The target is a YdhG-like domain-containing protein from Agromyces.

Target sequence: MNAKPTTVDEYLATFDGEAAERLAAVRATIREVLPYGEEKLRYDIPAISIRGRYWLHFAGWKQHIGLYPVPHTEGELEERIAPWRAAKDTVNLPYSKPLPLDLVRDIARLALELHGGDA

Starting nanobody (VHH), numbered sequentially along the chain: QLQLQESGPGLVKPSETLSLTCTVSGGSVTAGGFSWGWIRQPPGKGLEWIGHIAVGEFTIYNPSLENRVTISVDTSKNQFSLKLSSVTAADTAVYYCARVLGLGEANYWFDVRGQGTLVTVSS

The two are predicted to dock like this:
């Protein structure tokens, strides 16, 4: 029985190739927006916190990276997010498309705007 | 000891909705750090994940099924459920509910699952 990962570093180490590169890029982009957020596994996937109460999760899959949750918003940002929405509050970033790191950054900024103030 | 048990009809007609419930005992569907999901095994094939839910956090579905699948939780009954709409013969499988661990590329990990229930799609 193989031990499951217990840290984000251990989780990422279970991937190789394009998935590993993209996961590392998504992690780095979220951390750029949330440099002081706690990073740990939640529900066995990577998560980065805002003030210990809101958690943005990301996970690697065979054909895409998922982001959870990405709440619905309005305006130009929602128009940019919409093509990547898969389920209610799920965004999928397929390996078959260029990785939209500017969008990932703006999603993390949305989370910070919504949950990072005097909450 | 945590136990999971599937219930629901074993026969579903084509184009209708497959509906299953998983009853959890010996633990809570709201327990932090765990997610709850559905897996299936079509005859003669490997396991295929369907989706899972972390209560109050997120729901994740297999992209190949996501436009037909809904997973929901009834915390008052300590249950979670699967609805799969517009079924065809390809949806005939043994369906398992599970506490899901490990969502990375390596595996679908689960530490506890139900016994499984065969659902046949047939007229």
């Amino acid at each position: 029985m193989n031990a499951k990962p217990t840290t984000v570093d251990e989780y990422l180490a279970t991937f190789d190739g394009e998935a590993a590169e993209r996961l590392a890029a998504v992690r780095a982009t979220i951390r750029e927006v949330l440099p002081y957020g706690e990073e740990k596994l939640r529900y066995d996937i990577p998560a980065i916190s805002i003030r210990g109460r809101y958690w943005l999760h990301f996970a690697g899959w065979k054909q895409h990276i998922g982001l959870y949750p990405v709440p619905h918003t309005e305006g130009e940002l929602e128009e940019r997010i919409a093509p990547w929405r898969a389920a209610k509050d799920t965004v999928n970033l397929p390996y078959s498309k260029p990785l939209p790191l500017d969008l990932v950054r703006d999603i993390a900024r949305l989370a910070l705007e919504l949950h990072g103030g005097d909450a | 000891q945590l136990q999971l048990q599937e219930s629901g009809p074993g026969l579903v007609k084509p184009s209708e909705t497959l509906s299953l419930t998983c009853t959890v005992s010996g633990g809570s569907v709201t327990a932090g750090g765990f997610s709850w999901g559905w897996i299936r095994q079509p005859p003669g094939k490997g396991l295929e994940w369907i989706g899972h839910i972390a209560v109050g956090e997120f729901t994740i579905y297999n992209p190949s099924l996501e436009n037909r699948v809904t997973i929901s939780v009834d915390t008052s009954k300590n249950q979670f459920s699967l609805k799969l709409s517009s079924v065809t013969a390809a949806d005939t499988a043994v369906y398992y509910c599970a506490r899901v661990l490990g969502l990375g590329e390596a595996n679908y990990w689960f530490d506890v699952r139900g016994q499984g229930t065969l659902v046949t799609v047939s007229s």

All structures and binding outcomes described here are computed rather than measured.

The first mutant, I60F, replaces a branched aliphatic side chain in the binder's CDR2 with an aromatic ring. The starting nanobody cannot be placed reliably on the target, so Ile60 has no assignable contacts. Predicted affinity is lower. The mutant has no dependable pose either, which leaves the loss unexplained, and the starting design remains the parent sequence.

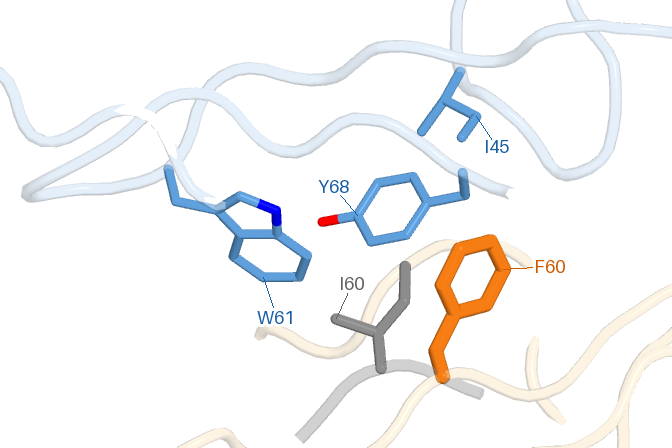
Close-up of I60F, with the old side chain in gray, the new one in orange and target residues Ile45, Trp61 and Tyr68 in blue. The close-ups each come from a single predicted structure, whose polar contacts are dashed; the discussion ignores those that don't recur across predictions.

G33E adds an acidic side chain to CDR1, at a glycine whose contacts are likewise unknown. Predicted affinity is far higher, and the change enters the parent sequence. The complex is now modelled with confidence: Glu33 forms salt bridges with target Lys40 and Arg42 and rests against Arg42 and Tyr43. A carboxylate complements this basic patch, and probably supplies an anchor that glycine cannot.

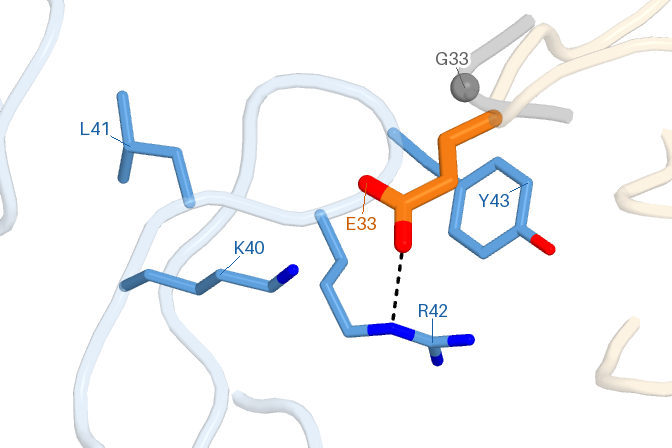
G33E beside target residues Lys40, Leu41, Arg42 and Tyr43.

At the same position, E33Y exchanges the glutamate paired with target Lys40 and Arg42 for a tyrosine. The result is a far lower predicted affinity, so Glu33 stays. No reliable pose is found for the mutant. Since neither glycine nor a large neutral ring matches glutamate, negative charge seems to matter more here than simply filling space.

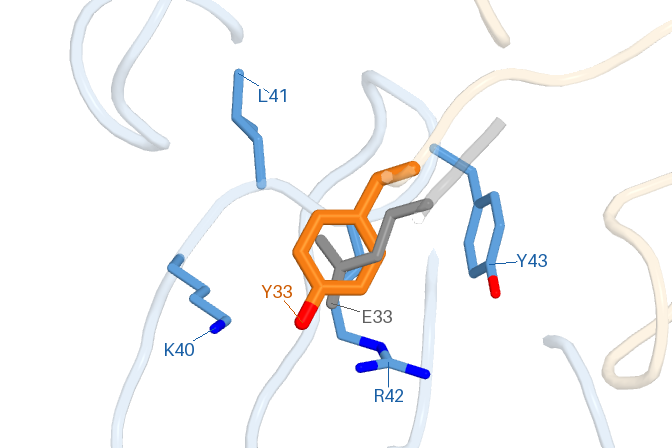
E33Y with the target segment from Lys40 to Tyr43.

I60N puts a polar amide in place of binder Ile60, which in the parent sequence now lies against target Trp61 and Tyr68. Predicted affinity is much lower, and the change is dropped. The nanobody's placement becomes uncertain again. Asparagine is close to isoleucine in size, so the likely cause is the loss of a nonpolar surface facing the aromatic rings.

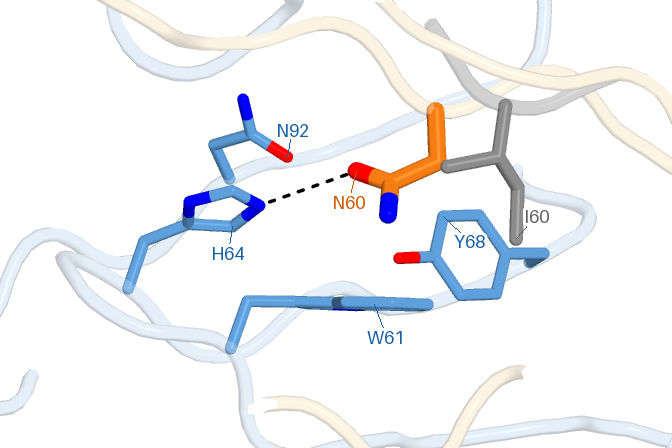
I60N among target residues Trp61, His64, Tyr68 and Asn92.

In CDR3, L101D introduces a charge at a leucine that only grazes target Lys4 and Asp44. Predicted affinity is essentially unchanged, and the parent sequence keeps Leu101. The aspartate contacts Lys4 and forms a salt bridge with it, but also sits near the negatively charged Asp44, so attraction and repulsion may cancel. Elsewhere, binder His52 gains contact with target Trp61, while binder Leu103 loses contact with target Lys4.

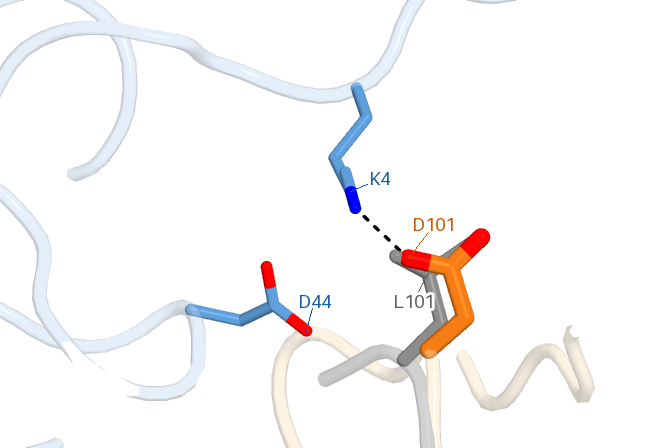
L101D with target residues Lys4 and Asp44.

A54Y greatly enlarges a CDR2 residue whose methyl group sits against target Tyr43. This mutant has a far lower predicted affinity and is set aside. It yields no trustworthy pose from which to read contacts. A plausible explanation is that alanine allows a close approach to Tyr43 that a phenol ring would obstruct.

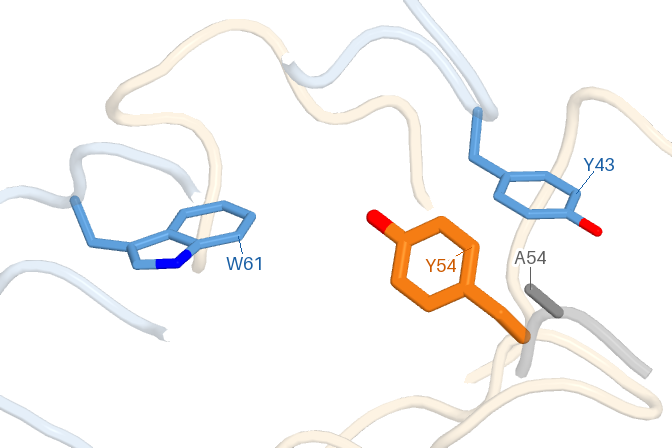
A54Y near target residues Tyr43 and Trp61.

Further along CDR2, Y61W substitutes tryptophan for the binder tyrosine that contacts Ala87 in a target loop. Predicted affinity is far lower than that of the parent sequence, which retains Tyr61. The binding mode can no longer be assigned. Aromatic character alone is apparently insufficient, perhaps because the wider indole does not fit against this loop.

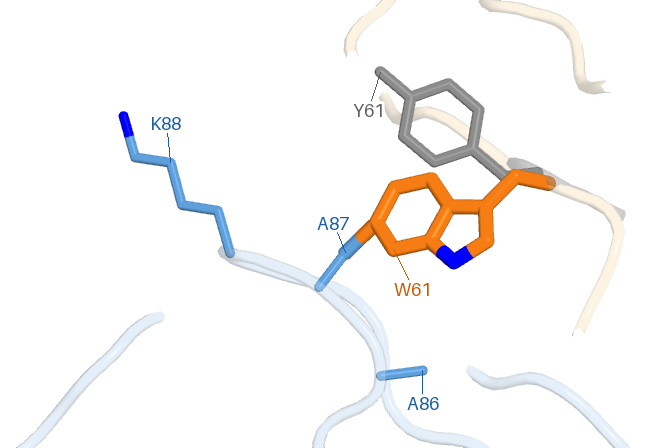
Y61W alongside target residues Ala86, Ala87 and Lys88.

H52W places a tryptophan at a CDR2 histidine that makes only marginal contact with target Trp61. Predicted affinity stays about level, so His52 is kept. The new indole does lie against Trp61, but binder Thr59 loses its contact with target Lys88. The gain at one site may be offset by the loss at the other.

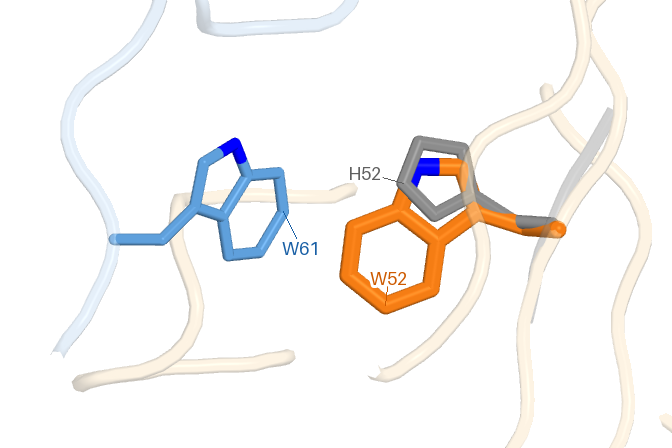
H52W and target residue Trp61.

The next mutant combines I60W in CDR2 with L101W in CDR3. In the parent sequence, Ile60 contacts target Trp61 and Tyr68, while Leu101 brushes target Lys4 and Asp44. Together the changes give a much lower predicted affinity, and neither is retained. The pose is uncertain, and the effects of the two cannot be separated. Crowding at position 60 would be consistent with the earlier phenylalanine result, but Trp101 could also contribute.

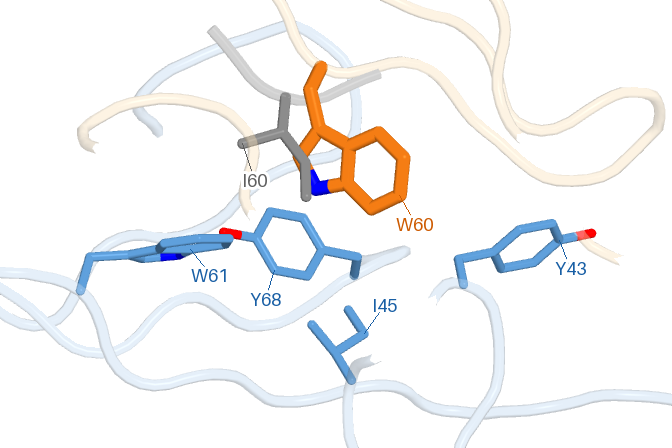
I60W with target residues Tyr43, Ile45, Trp61 and Tyr68.

E105G and Y108L are made together in CDR3, where Glu105 rests on target Phe15 and Tyr108 on target Trp61. Predicted affinity is higher, and both changes pass into the parent sequence. Gly105 makes only light contact with target Thr14 and Phe15, while Leu108 preserves the contact with Trp61. Removing a charge from beside a nonpolar ring may help, as may a more compact partner for Trp61, but neither change is tested alone.

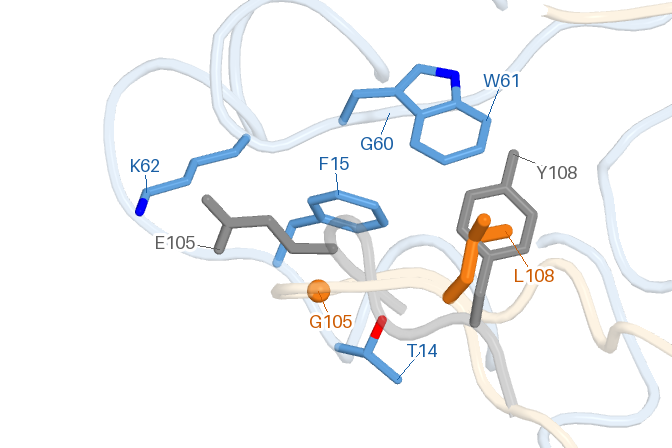
E105G and Y108L with target residues Thr14, Phe15, Gly60, Trp61 and Lys62.

A106G removes a methyl group from the same loop, at an alanine just within reach of target Lys62. The mutant shows higher predicted affinity and becomes the parent sequence. Gly106 lightly touches target Phe15, Gly60 and Trp61. Such slight contacts do not explain the gain by themselves; consecutive glycines may let CDR3 adopt a backbone shape that follows the target surface more closely.

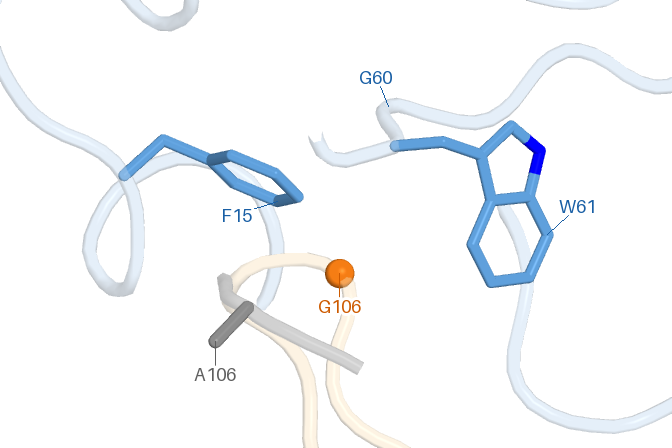
A106G near target residues Phe15, Gly60 and Trp61.

G102H adds an imidazole ring at a CDR3 glycine that interacts with target Asp44 through a backbone hydrogen bond. With this change predicted affinity is higher, and His102 is carried forward. The hydrogen bond persists, and the residue now also fits against target Asp44, Ile45 and Trp61, although binder Pro63 loses contact with target His64. The ring probably fills space that glycine leaves empty.

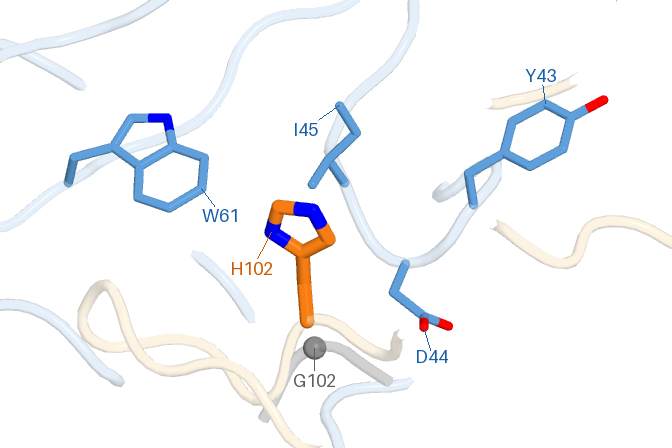
G102H among target residues Tyr43, Asp44, Ile45 and Trp61.

In CDR1, F34W enlarges a phenylalanine that makes glancing contact with target Tyr43. There is no appreciable difference in predicted affinity, and Phe34 remains. Tryptophan reaches target Lys4 as well as Tyr43, but only skims both. The position appears too peripheral for the extra ring area to be usefully buried.

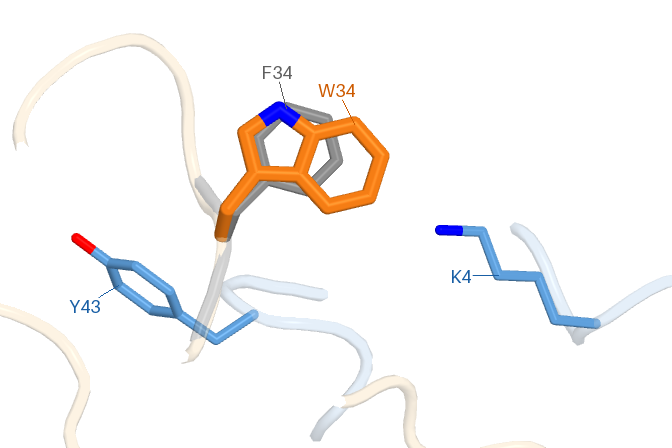
F34W with target residues Lys4 and Tyr43.

H102M substitutes a flexible thioether side chain for the CDR3 histidine that lies against target Asp44, Ile45 and Trp61. Predicted affinity is lower, so the parent sequence keeps His102. Methionine retains the backbone hydrogen bond to Asp44 and the contacts with Ile45 and Trp61, but no longer packs against Asp44. A flat, polar ring may be the better match for a site that is partly acidic and partly nonpolar.

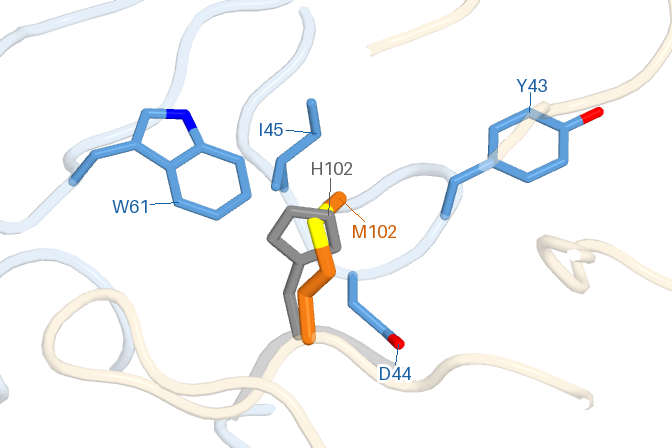
H102M beside target residues Tyr43, Asp44, Ile45 and Trp61.

F58I replaces the CDR2 phenylalanine nestled among target Tyr43, Ile45, His57 and Tyr68 with a smaller hydrophobic residue. The mutant is lower in predicted affinity and is not retained. Ile58 touches the same target residues. Meanwhile, binder Glu57 gains a hydrogen bond to target Tyr43 and a contact with target His57, and binder Tyr61 loses contact with target Lys88. The branched side chain probably fills this largely aromatic site less well than a ring does.

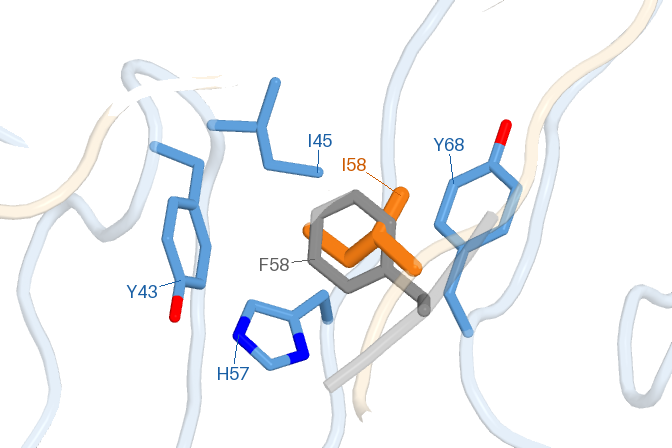
F58I with target residues Tyr43, Ile45, His57 and Tyr68.

F58S puts a small hydroxyl-bearing residue in place of the same phenylalanine, with its contacts to target Tyr43, Ile45, His57 and Tyr68. Predicted affinity is far lower, and Phe58 stays. This mutant cannot be positioned with confidence. The order of phenylalanine, then isoleucine, then serine suggests that the site favors nonpolar bulk, ideally aromatic.

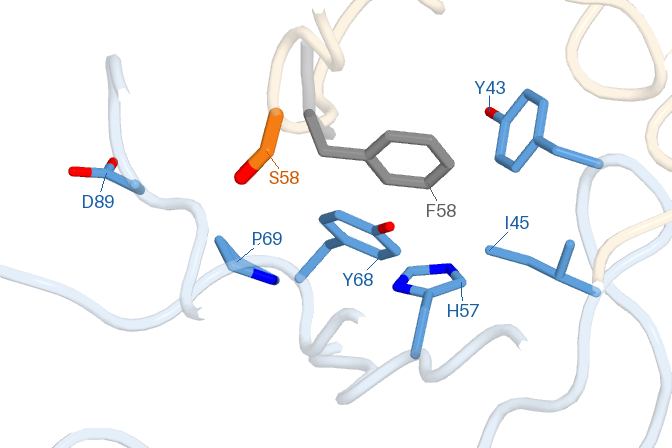
F58S laid onto the pose of the parent sequence, with target residues Tyr43, Ile45, His57, Tyr68, Pro69 and Asp89.

The best design overall carries G33E, G102H, E105G, A106G and Y108L. Its predicted affinity is far higher than that of the starting nanobody, and its interface is modelled with confidence.

Its sequence is: QLQLQESGPGLVKPSETLSLTCTVSGGSVTAGEFSWGWIRQPPGKGLEWIGHIAVGEFTIYNPSLENRVTISVDTSKNQFSLKLSSVTAADTAVYYCARVLHLGGGNLWFDVRGQGTLVTVSS

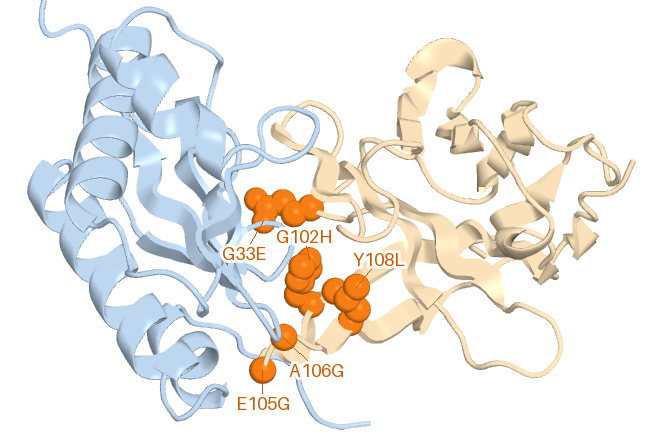
The whole final complex, with the target in pale blue, the binder in pale orange and the side chains that differ from the start as orange spheres.

Against this target, the predictions favor a binder that pairs an acidic anchor with closely fitted packing around target Tyr43, Ile45, Trp61 and Tyr68. The anchor is glutamate at binder position 33, which in the best design forms a salt bridge with target Arg42. In CDR2, the preferred residues are a small alanine at 54, an aromatic phenylalanine at 58, a medium-sized hydrophobic isoleucine at 60, and a tyrosine at 61 lying against target Ala87 and Lys88.

In CDR3, the predictions favor histidine at 102, spanning target Asp44, Ile45 and Trp61, and glycine at 106. They also favor the combination of Gly105, which in the best design makes backbone hydrogen bonds to target Thr14 and Lys62, with Leu108 against target Trp61.

The changes to avoid are loss of the negative charge at binder position 33, small or polar residues at 58 and 60, and larger rings at 54, 61 and probably 60. Additional contacts do not necessarily raise predicted affinity: tryptophan at 34 or 52 brings no clear benefit, and neither does a salt bridge from position 101 that places a carboxylate beside target Asp44.